User: How can a nanobody grip a site made mostly of loops, where exposed backbone and charged side chains, well served by water, surround a few greasy patches? The target is a 2'-5' RNA ligase from Candidatus Levybacteria.

Target sequence: MTVARAESKERGLYSPSYIVVSVFPPEINRRIEEIRNKYNLRIPAKIKPVGPHLTLKSPFNPTVPFEGLVQKLNEAADRATAFPIELSGINRFGRKRSLVYISVTDSTSPHIADLHRNIVGVLSGMTEDRGSNKFELGSFTPHVTIGEGKPSEDVWEKLLKEGINFQLTLNSFSLYYAPRVDGPWILRKVFMLGDTG

Starting nanobody: EVQLVESGGGVVQPGGSLRLSCAASGSISSNNSWAWYRQAPGKQRELVALISNSGSTYSADSVKGRFTISRVNAKDTVYLQMNSLRPEDTALYYCYMLLYSRRPFYPYWGQGTLVTVSS

Predicted starting complex, target first:
């Protein structure tokens, strides 16, 4: 049995998962890590190498060849131009078990929502989604995860007072994949948006 | 287990047409997608066209408007209609199917059918 054949046989046991994200500069990560540690929040080790990011397409398994997936994502990138994004304020999903996150301001949120909608649209019929797609399109809330935990109401009130504001230009999105169930997300391809002008 | 059998290749003059077909042996689940790839001498294999389970399609820019992919699920068969053929379309054409009715998803490849476009 050759090394190539053995690797192909093992990879046949799993269908790799993919995700589409925008990744933010690492200085944001220092602030996120400070808050996560201070309030005893956690993230799965699988997602940690991605760094600070905003999910544009929830995890999925492609049902078409990789090259086709890439060409559709290129179509979405070609339709878009770089735009401003302001990350400000802390919020949460859920109260008893919370996903704590940095919000996108209302003034810049429509840009992200448009990009999200275009990406989901070009991938239509080419993905087998994993249930997390129920928060797409009309239920989409753009966010940058800080961590998960069970903060008491007192802790939550302190979290709300943490100062966070970042003003950035979003000029790309990235395709990551997880080739193994427990393996980390690995960068597969970056897609550049057009210039602002 | 599952085998893909291509047919319809041959020699044709520029501007001509060919219809490739590819059938899967045995009965397969409709949870699949089909594609055609090609490989010209000295070049890497490239995706030509694909069709999803729902019928959504993609075609490479080099063949868009000239090639049309289609499928007939009852026959477990995919087709590639190639019109306005050019010498640069000369290649070995491979059928591809991704079966995803169960995990793990499994890719199948045909052996290829030769298309030659020359005067």
């Amino acid at each position: 049995m050759t090394v190539a054949r053995a690797e192909s046989k093992e990879r046949g046991l799993y269908s790799p998962s993919y995700i589409v994200v925008s990744v933010f500069p690492p200085e944001i990560n220092r602030r996120i890590e400070e808050i996560r540690n201070k309030y005893n929040l956690r993230i799965p080790a699988k997602i940690k190498p991605v760094g600070p990011h905003l999910t544009l397409k929830s995890p999925f398994n492609p049902t078409v060849p990789f090259e086709g997936l890439v060409q559709k994502l290129n179509e979405a990138a070609d339709r878009a131009t770089a735009f401003p994004i302001e990350l400000s304020g802390i919020n949460r999903f859920g109260r008893k078990r919370s996903l704590v996150y940095i919000s996108v301001t209302d003034s810049t949120s429509p840009h992200i929502a448009d990009l999200h909608r275009n990406i989901v649209g070009v991938l239509s019929g080419m993905t087998e989604d994993r249930g997390s797609n129920k928060f797409e399109l009309g239920s989409f809330t753009p966010h940058v995860t800080i961590g998960e935990g069970k903060p008491s109401e007192d802790v939550w009130e302190k979290l709300l007072k943490e100062g966070i504001n970042f003003q950035l230009t979003l000029n790309s999105f990235s395709l990551y994949y997880a080739p193994r169930v427990d393996g980390p997300w690995i960068l597969r391809k970056v897609f550049m948006l057009g210039d602002t002008g | 287990e599952v085998q893909l059998v291509e047919s319809g290749g041959g020699v044709v003059q520029p501007g001509g047409s060919l219809r490739l077909s590819c059938a899967a042996s045995g009965s397969i689940s409709s949870n699949n997608s089909w594609a055609w790839y090609r490989q010209a001498p000295g070049k890497q294999r490239e995706l030509v066209a694909l069709i999803s389970n729902s019928g959504s399609t993609y075609s490479a820019d080099s063949v868009k408007g000239r090639f049309t992919i289609s499928r007939v699920n009852a026959k477990d068969t995919v087709y590639l209609q190639m019109n306005s053929l050019r010498p640069e379309d000369t290649a070995l054409y491979y059928c591809y199917m991704l079966l995803y009715s169960r995990r793990p998803f499994y890719p199948y490849w045909g052996q290829g059918t030769l298309v030659t476009v020359s005067s």

Reply: It has to cover the greasy patches while replacing the hydrogen bonds of any water it displaces. All structures and outcomes here come from computation, not measurement. Numbering is sequential along each chain, with no antibody scheme.

User: What does Y96->W + P107->N do in the binder's CDR3?

Reply: Y96 rests against target P65, while P107 has no stable partner. The mutant ranks higher and becomes the running best. In a shifted pose, W96 covers target V64 and P65, and N107 hydrogen-bonds to target S15 and the L13 backbone. Either the broader ring or the backbone NH that proline lacks could explain the gain.

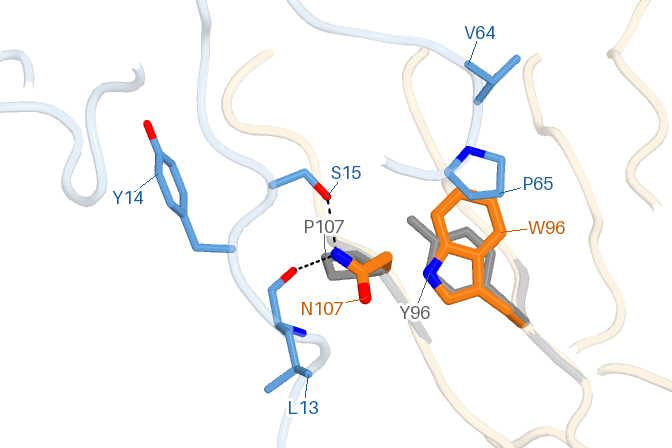
Y96->W + P107->N near target L13, S15, V64 and P65, with old side chains gray, new ones orange and target residues blue. These views use one predicted model apiece and draw its polar contacts as dashes; the discussion ignores those that don't recur across predictions.

User: And S33->K + Y108->P?

Reply: S33, in CDR1, hydrogen-bonds to the target's T63 backbone, and Y108, in CDR3, lies against target R11 and G12. Predicted affinity falls sharply, and no reliable pose emerges. Lysine may be too long for that space, or proline may distort CDR3.

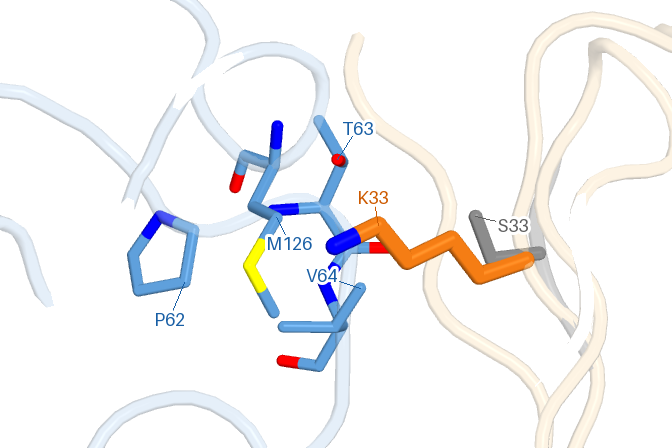
S33->K overlaid on the earlier pose, beside target T63 and V64.

User: What about R103->Q + F105->Y, both in CDR3?

Reply: R103 hydrogen-bonds to target N61 and the E128 and D129 backbone, close to the like-charged R130. F105 touches target N61 and E128 and pairs backbones with S15. This mutant ranks far lower and cannot be placed reliably. Losing arginine's reach is one possible cause, though neither edit is isolated.

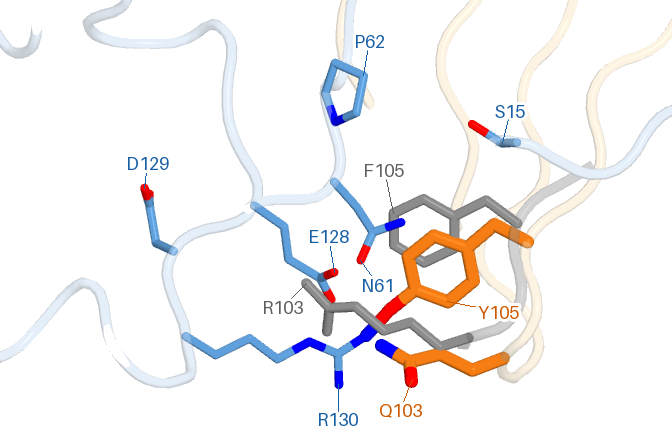
R103->Q + F105->Y near target S15, N61, E128 and R130.

User: How does S33->Y + Y106->M fare?

Reply: S33 bonds to the target's T63 backbone, and Y106, in CDR3, lies along target G12, L13 and Y14. The pair is predicted to be very damaging, leaving the pose uncertain. As with lysine, bulk at binder position 33 is a suspect, but methionine may contribute.

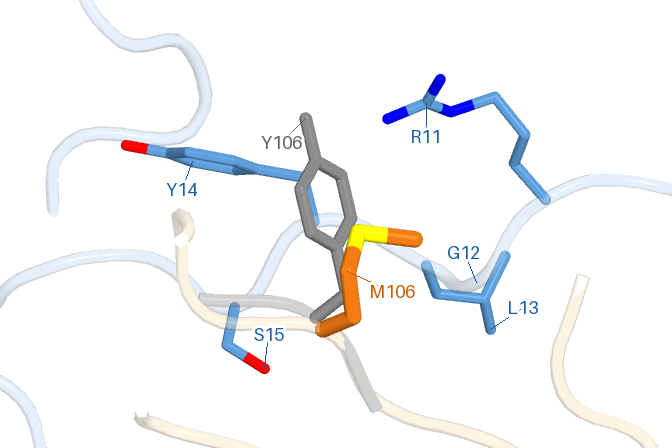
Y106->M overlaid on the earlier pose, along target R11 to S15.

User: What happens with P104->D alone?

Reply: P104, in CDR3, touches target Y14. The modelled interaction gets much weaker, with no dependable pose. Proline probably shapes the loop and offers a nonpolar face, whereas aspartate adds flexibility and a charge that is costly to bury.

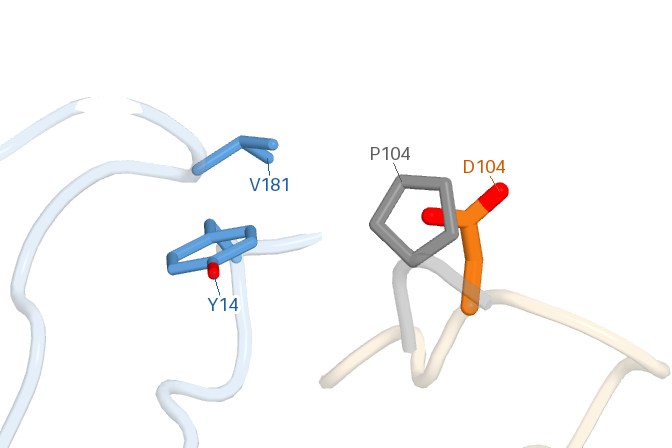
P104->D overlaid on the earlier pose, near target Y14 and V181.

User: And L98->V?

Reply: L98, also in CDR3, sits against target T63. The edit is expected to hurt greatly, and the complex has no trustworthy arrangement. Valine is still greasy, so its shorter reach or its branching near the backbone is the likely problem.

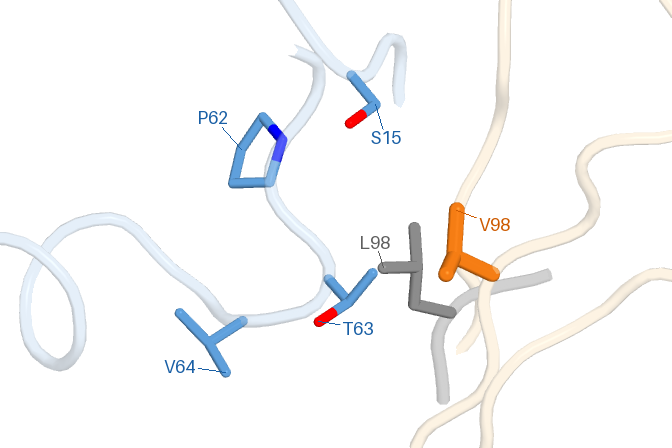
L98->V beside target P62, T63 and V64.

User: What does Y100->I do?

Reply: Y100, in CDR3, contacts target T63 and E128. Predicted affinity rises, making this the running best. I100 keeps only T63, and the pose shifts. In CDR2, S52 and S54 now hydrogen-bond to the target's G125 backbone and N53 to target T63, while binder R103 loses its bonds to target backbone. The smaller side chain seems to let CDR2 settle closer.

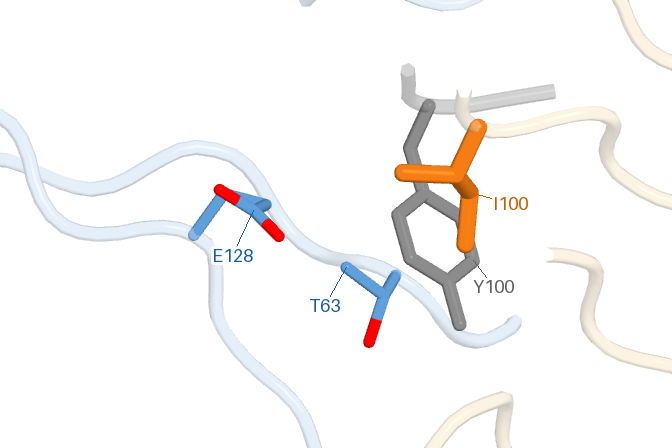
Y100->I with target T63 and E128.

User: How about N53->T + N107->H?

Reply: N53 has that bond to target T63, while N107 now hydrogen-bonds to the target's G12 backbone and touches Y14. The mutant ranks far lower. H107 keeps the backbone pairing with G12, but T53 has no lasting contact, and binder S52 and S54 release target G125. Unravelling the CDR2 network is a plausible cause, alongside the lost side-chain bond of N107.

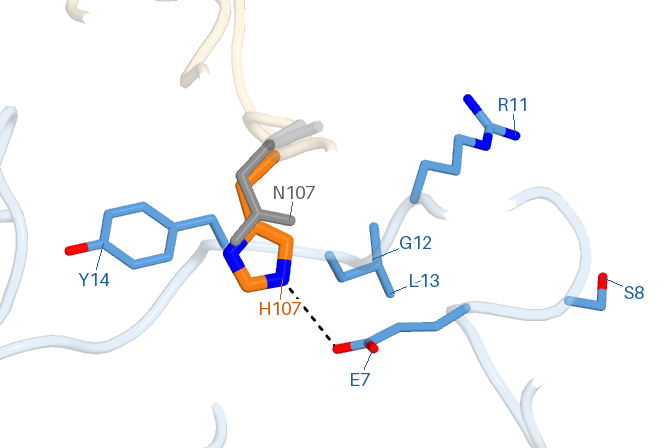
N107->H near target R11, G12, L13 and Y14.

User: What comes of F105->Y + Y106->F?

Reply: F105 pairs backbones with target Y14 and touches E128, and Y106 leans on target L13. The swap is predicted to be tolerated, leaving the running best unchanged. Y105 gains a hydrogen bond to E128, F106 also reaches target R11, and binder Y58 bonds to target Q71. The contacts do not explain why no gain follows.

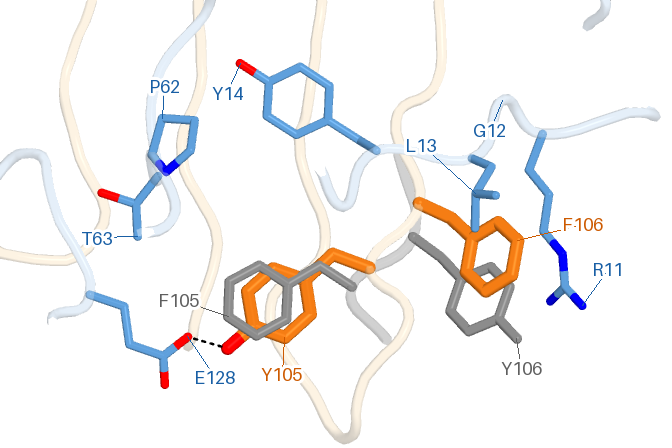
F105->Y + Y106->F among target R11, L13, Y14 and E128.

User: And W96->V?

Reply: W96 spans target Y14, V64 and P65. Predicted affinity falls steeply, without a credible pose. Valine is probably too small to bridge these separate target loops as the broad ring does.

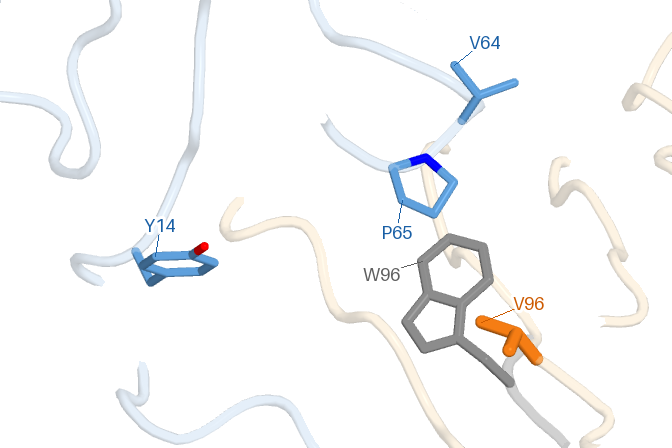
W96->V facing target Y14, V64 and P65.

User: What about Y58->V + F105->Y?

Reply: Y58, in CDR2, touches Q71 on a target helix, and F105 meets the target's Y14 backbone and E128. The modelled interaction gets stronger, and both edits join the running best. V58 nestles among target Q71, K72 and M126, while Y105 hydrogen-bonds to E128. The binder's S59 backbone also bonds to Q71, and its R103 forms a salt bridge with E128. Since F105->Y brings no gain alongside Y106->F, valine's compact fit may matter more, but it is not tested alone.

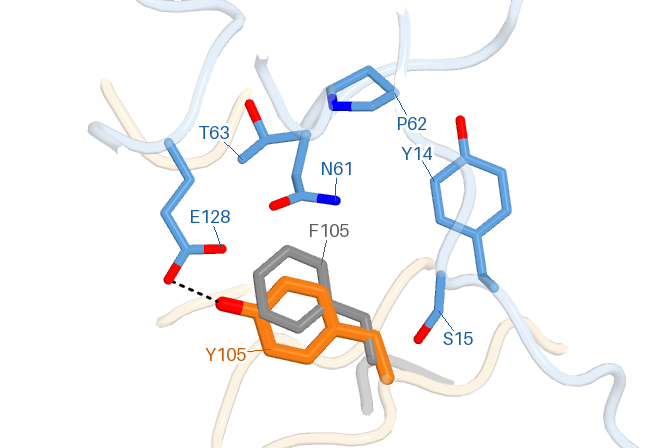
F105->Y near target Y14, N61 and E128.

User: How does R103->Y + Y106->A compare?

Reply: R103 bonds to target N61 and E128, and Y106 covers target R11 and L13. The mutant ranks about level, so the running best stays. Y103 hydrogen-bonds to the target's S15 backbone and touches N61 and R130, A106 only grazes target G12, and binder Y105 loses its E128 bond. The new ring's contacts may offset the losses.

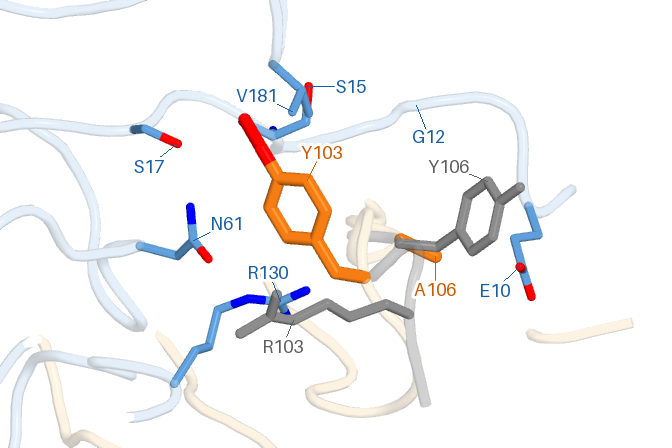
R103->Y + Y106->A with target G12, S15, N61 and R130.

User: And S59->H + Y105->T?

Reply: S59, in CDR2, bonds through its backbone to target Q71. Y105 pairs backbones with target Y14 and hydrogen-bonds to E128. Predicted affinity holds about steady, and neither edit is kept. Both backbone links survive, and T105 trades E128 for a further bond to the Y14 backbone. These positions seem to work largely through their main chain.

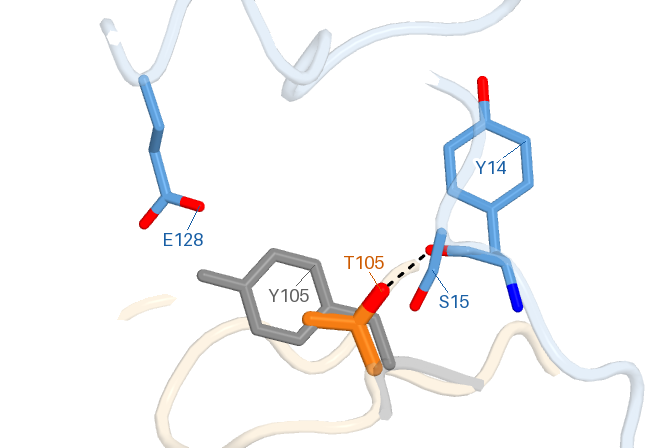
Y105->T beside target Y14, S15 and E128.

User: What does L50->G + Y106->K do?

Reply: L50, in CDR2, covers target V64 and P65, and Y106 lies on target R11 and L13. The pair is expected to hurt. G50 makes no persistent contact, K106 moves to target Y14, and binder R103 and Y105 lose their bonds to target E128. Stripping leucine from the greasy patch is a likely cost, though lysine may share the blame.

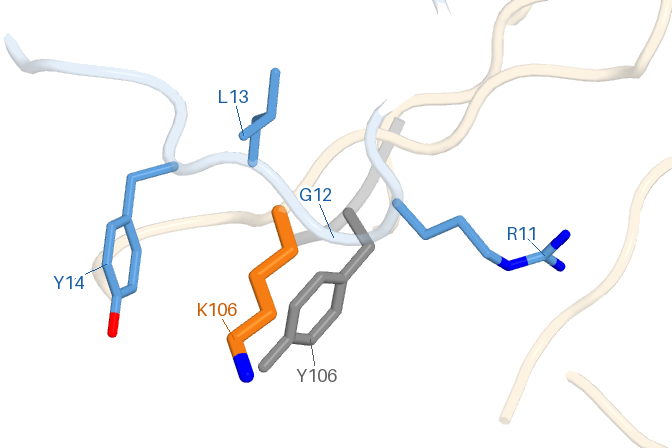
Y106->K near target R11, G12, L13 and Y14.

User: How about S52->Q + R103->T?

Reply: S52 hydrogen-bonds to the target's G125 backbone, and R103 engages target N61 and E128. The mutant ranks far lower, with no convincing pose. Glutamine may overfill serine's space, or threonine may fall short of a surface that arginine and tyrosine both reach.

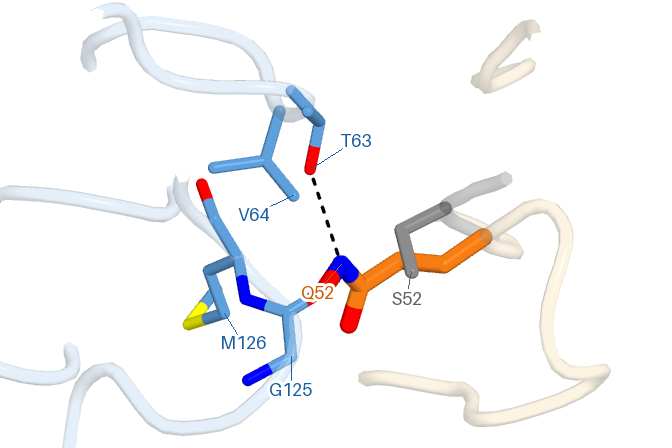
S52->Q near target T63, V64, G125 and M126.

User: And N53->D + S59->E?

Reply: N53 hydrogen-bonds to target T63, and the S59 backbone to target Q71. The modelled interaction gets weaker. E59 keeps its backbone bond, but D53 merely brushes target T63 and G125. Aspartate lacks asparagine's side-chain donor, which may explain this, although either new charge could also be unfavorable.

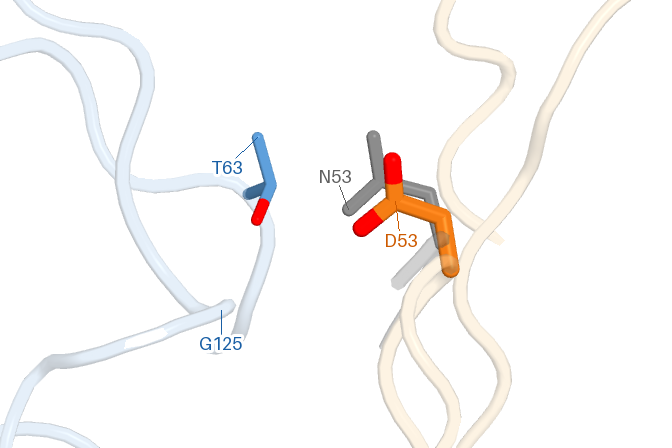
N53->D with target T63 and G125.

User: What happens with R103->Y + Y105->R?

Reply: R103 bonds to target N61 and shares target E128 with Y105, which also lies against target Y14. These edits are predicted to be tolerated, with no change of running best. Y103 rests on target S15, while R105 keeps the Y14 backbone pairing and takes over the salt bridge to E128. The positive charge can apparently come from either position.

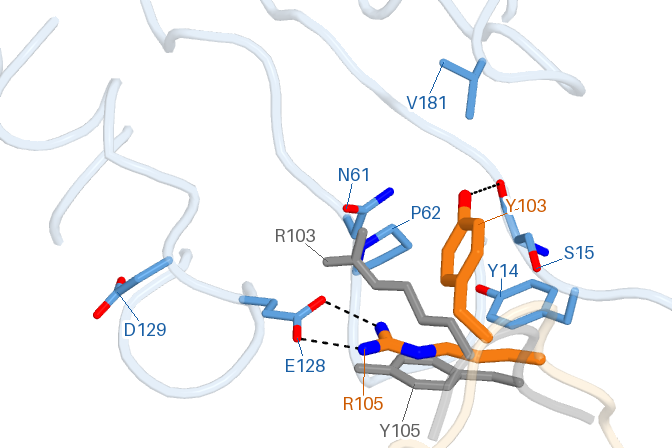
R103->Y + Y105->R near target Y14, S15, N61 and E128.

User: Which design comes out best overall?

Reply: The one carrying Y58->V + Y96->W + Y100->I + F105->Y + P107->N. It ranks far higher than the start, and its interface is predicted with moderate confidence.

Its sequence: EVQLVESGGGVVQPGGSLRLSCAASGSISSNNSWAWYRQAPGKQRELVALISNSGSTVSADSVKGRFTISRVNAKDTVYLQMNSLRPEDTALYYCWMLLISRRPYYNYWGQGTLVTVSS

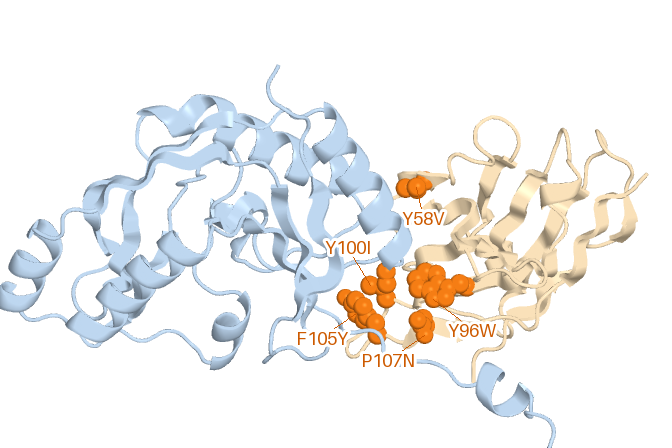
The whole final complex, with the target pale blue, the binder pale orange and side chains that differ from the start as orange spheres.

User: So what does this target want from a binder?

Reply: The predictions favor nonpolar cover over target Y14, T63, V64 and P65, cut to the right size. On the binder that means a broad ring at 96, leucine at 98 and probably 50, and isoleucine rather than tyrosine at 100. Compact V58 appears to suit the target helix, where framework Y37 and L47, both untested, meet target E67.

Around that core, they favor hydrogen bonds to the target's loops. Small polar S33, S52, N53 and S54 on the binder serve target T63 and G125, while binder positions 105 and 107 pair with the backbone of target Y14 and G12, plausibly helped by P104 shaping CDR3. Binder position 103 accepts arginine or tyrosine, and 59, 105 and 106 allow some variety, so a salt bridge to target E128 looks optional.

The clearest things to avoid are valine at binder 96 or 98 and aspartate at 104. With less certainty, because the edits come in pairs, the predictions also disfavor bulk at 33 or 52, replacing N53, glycine at 50, and glutamine or threonine at 103.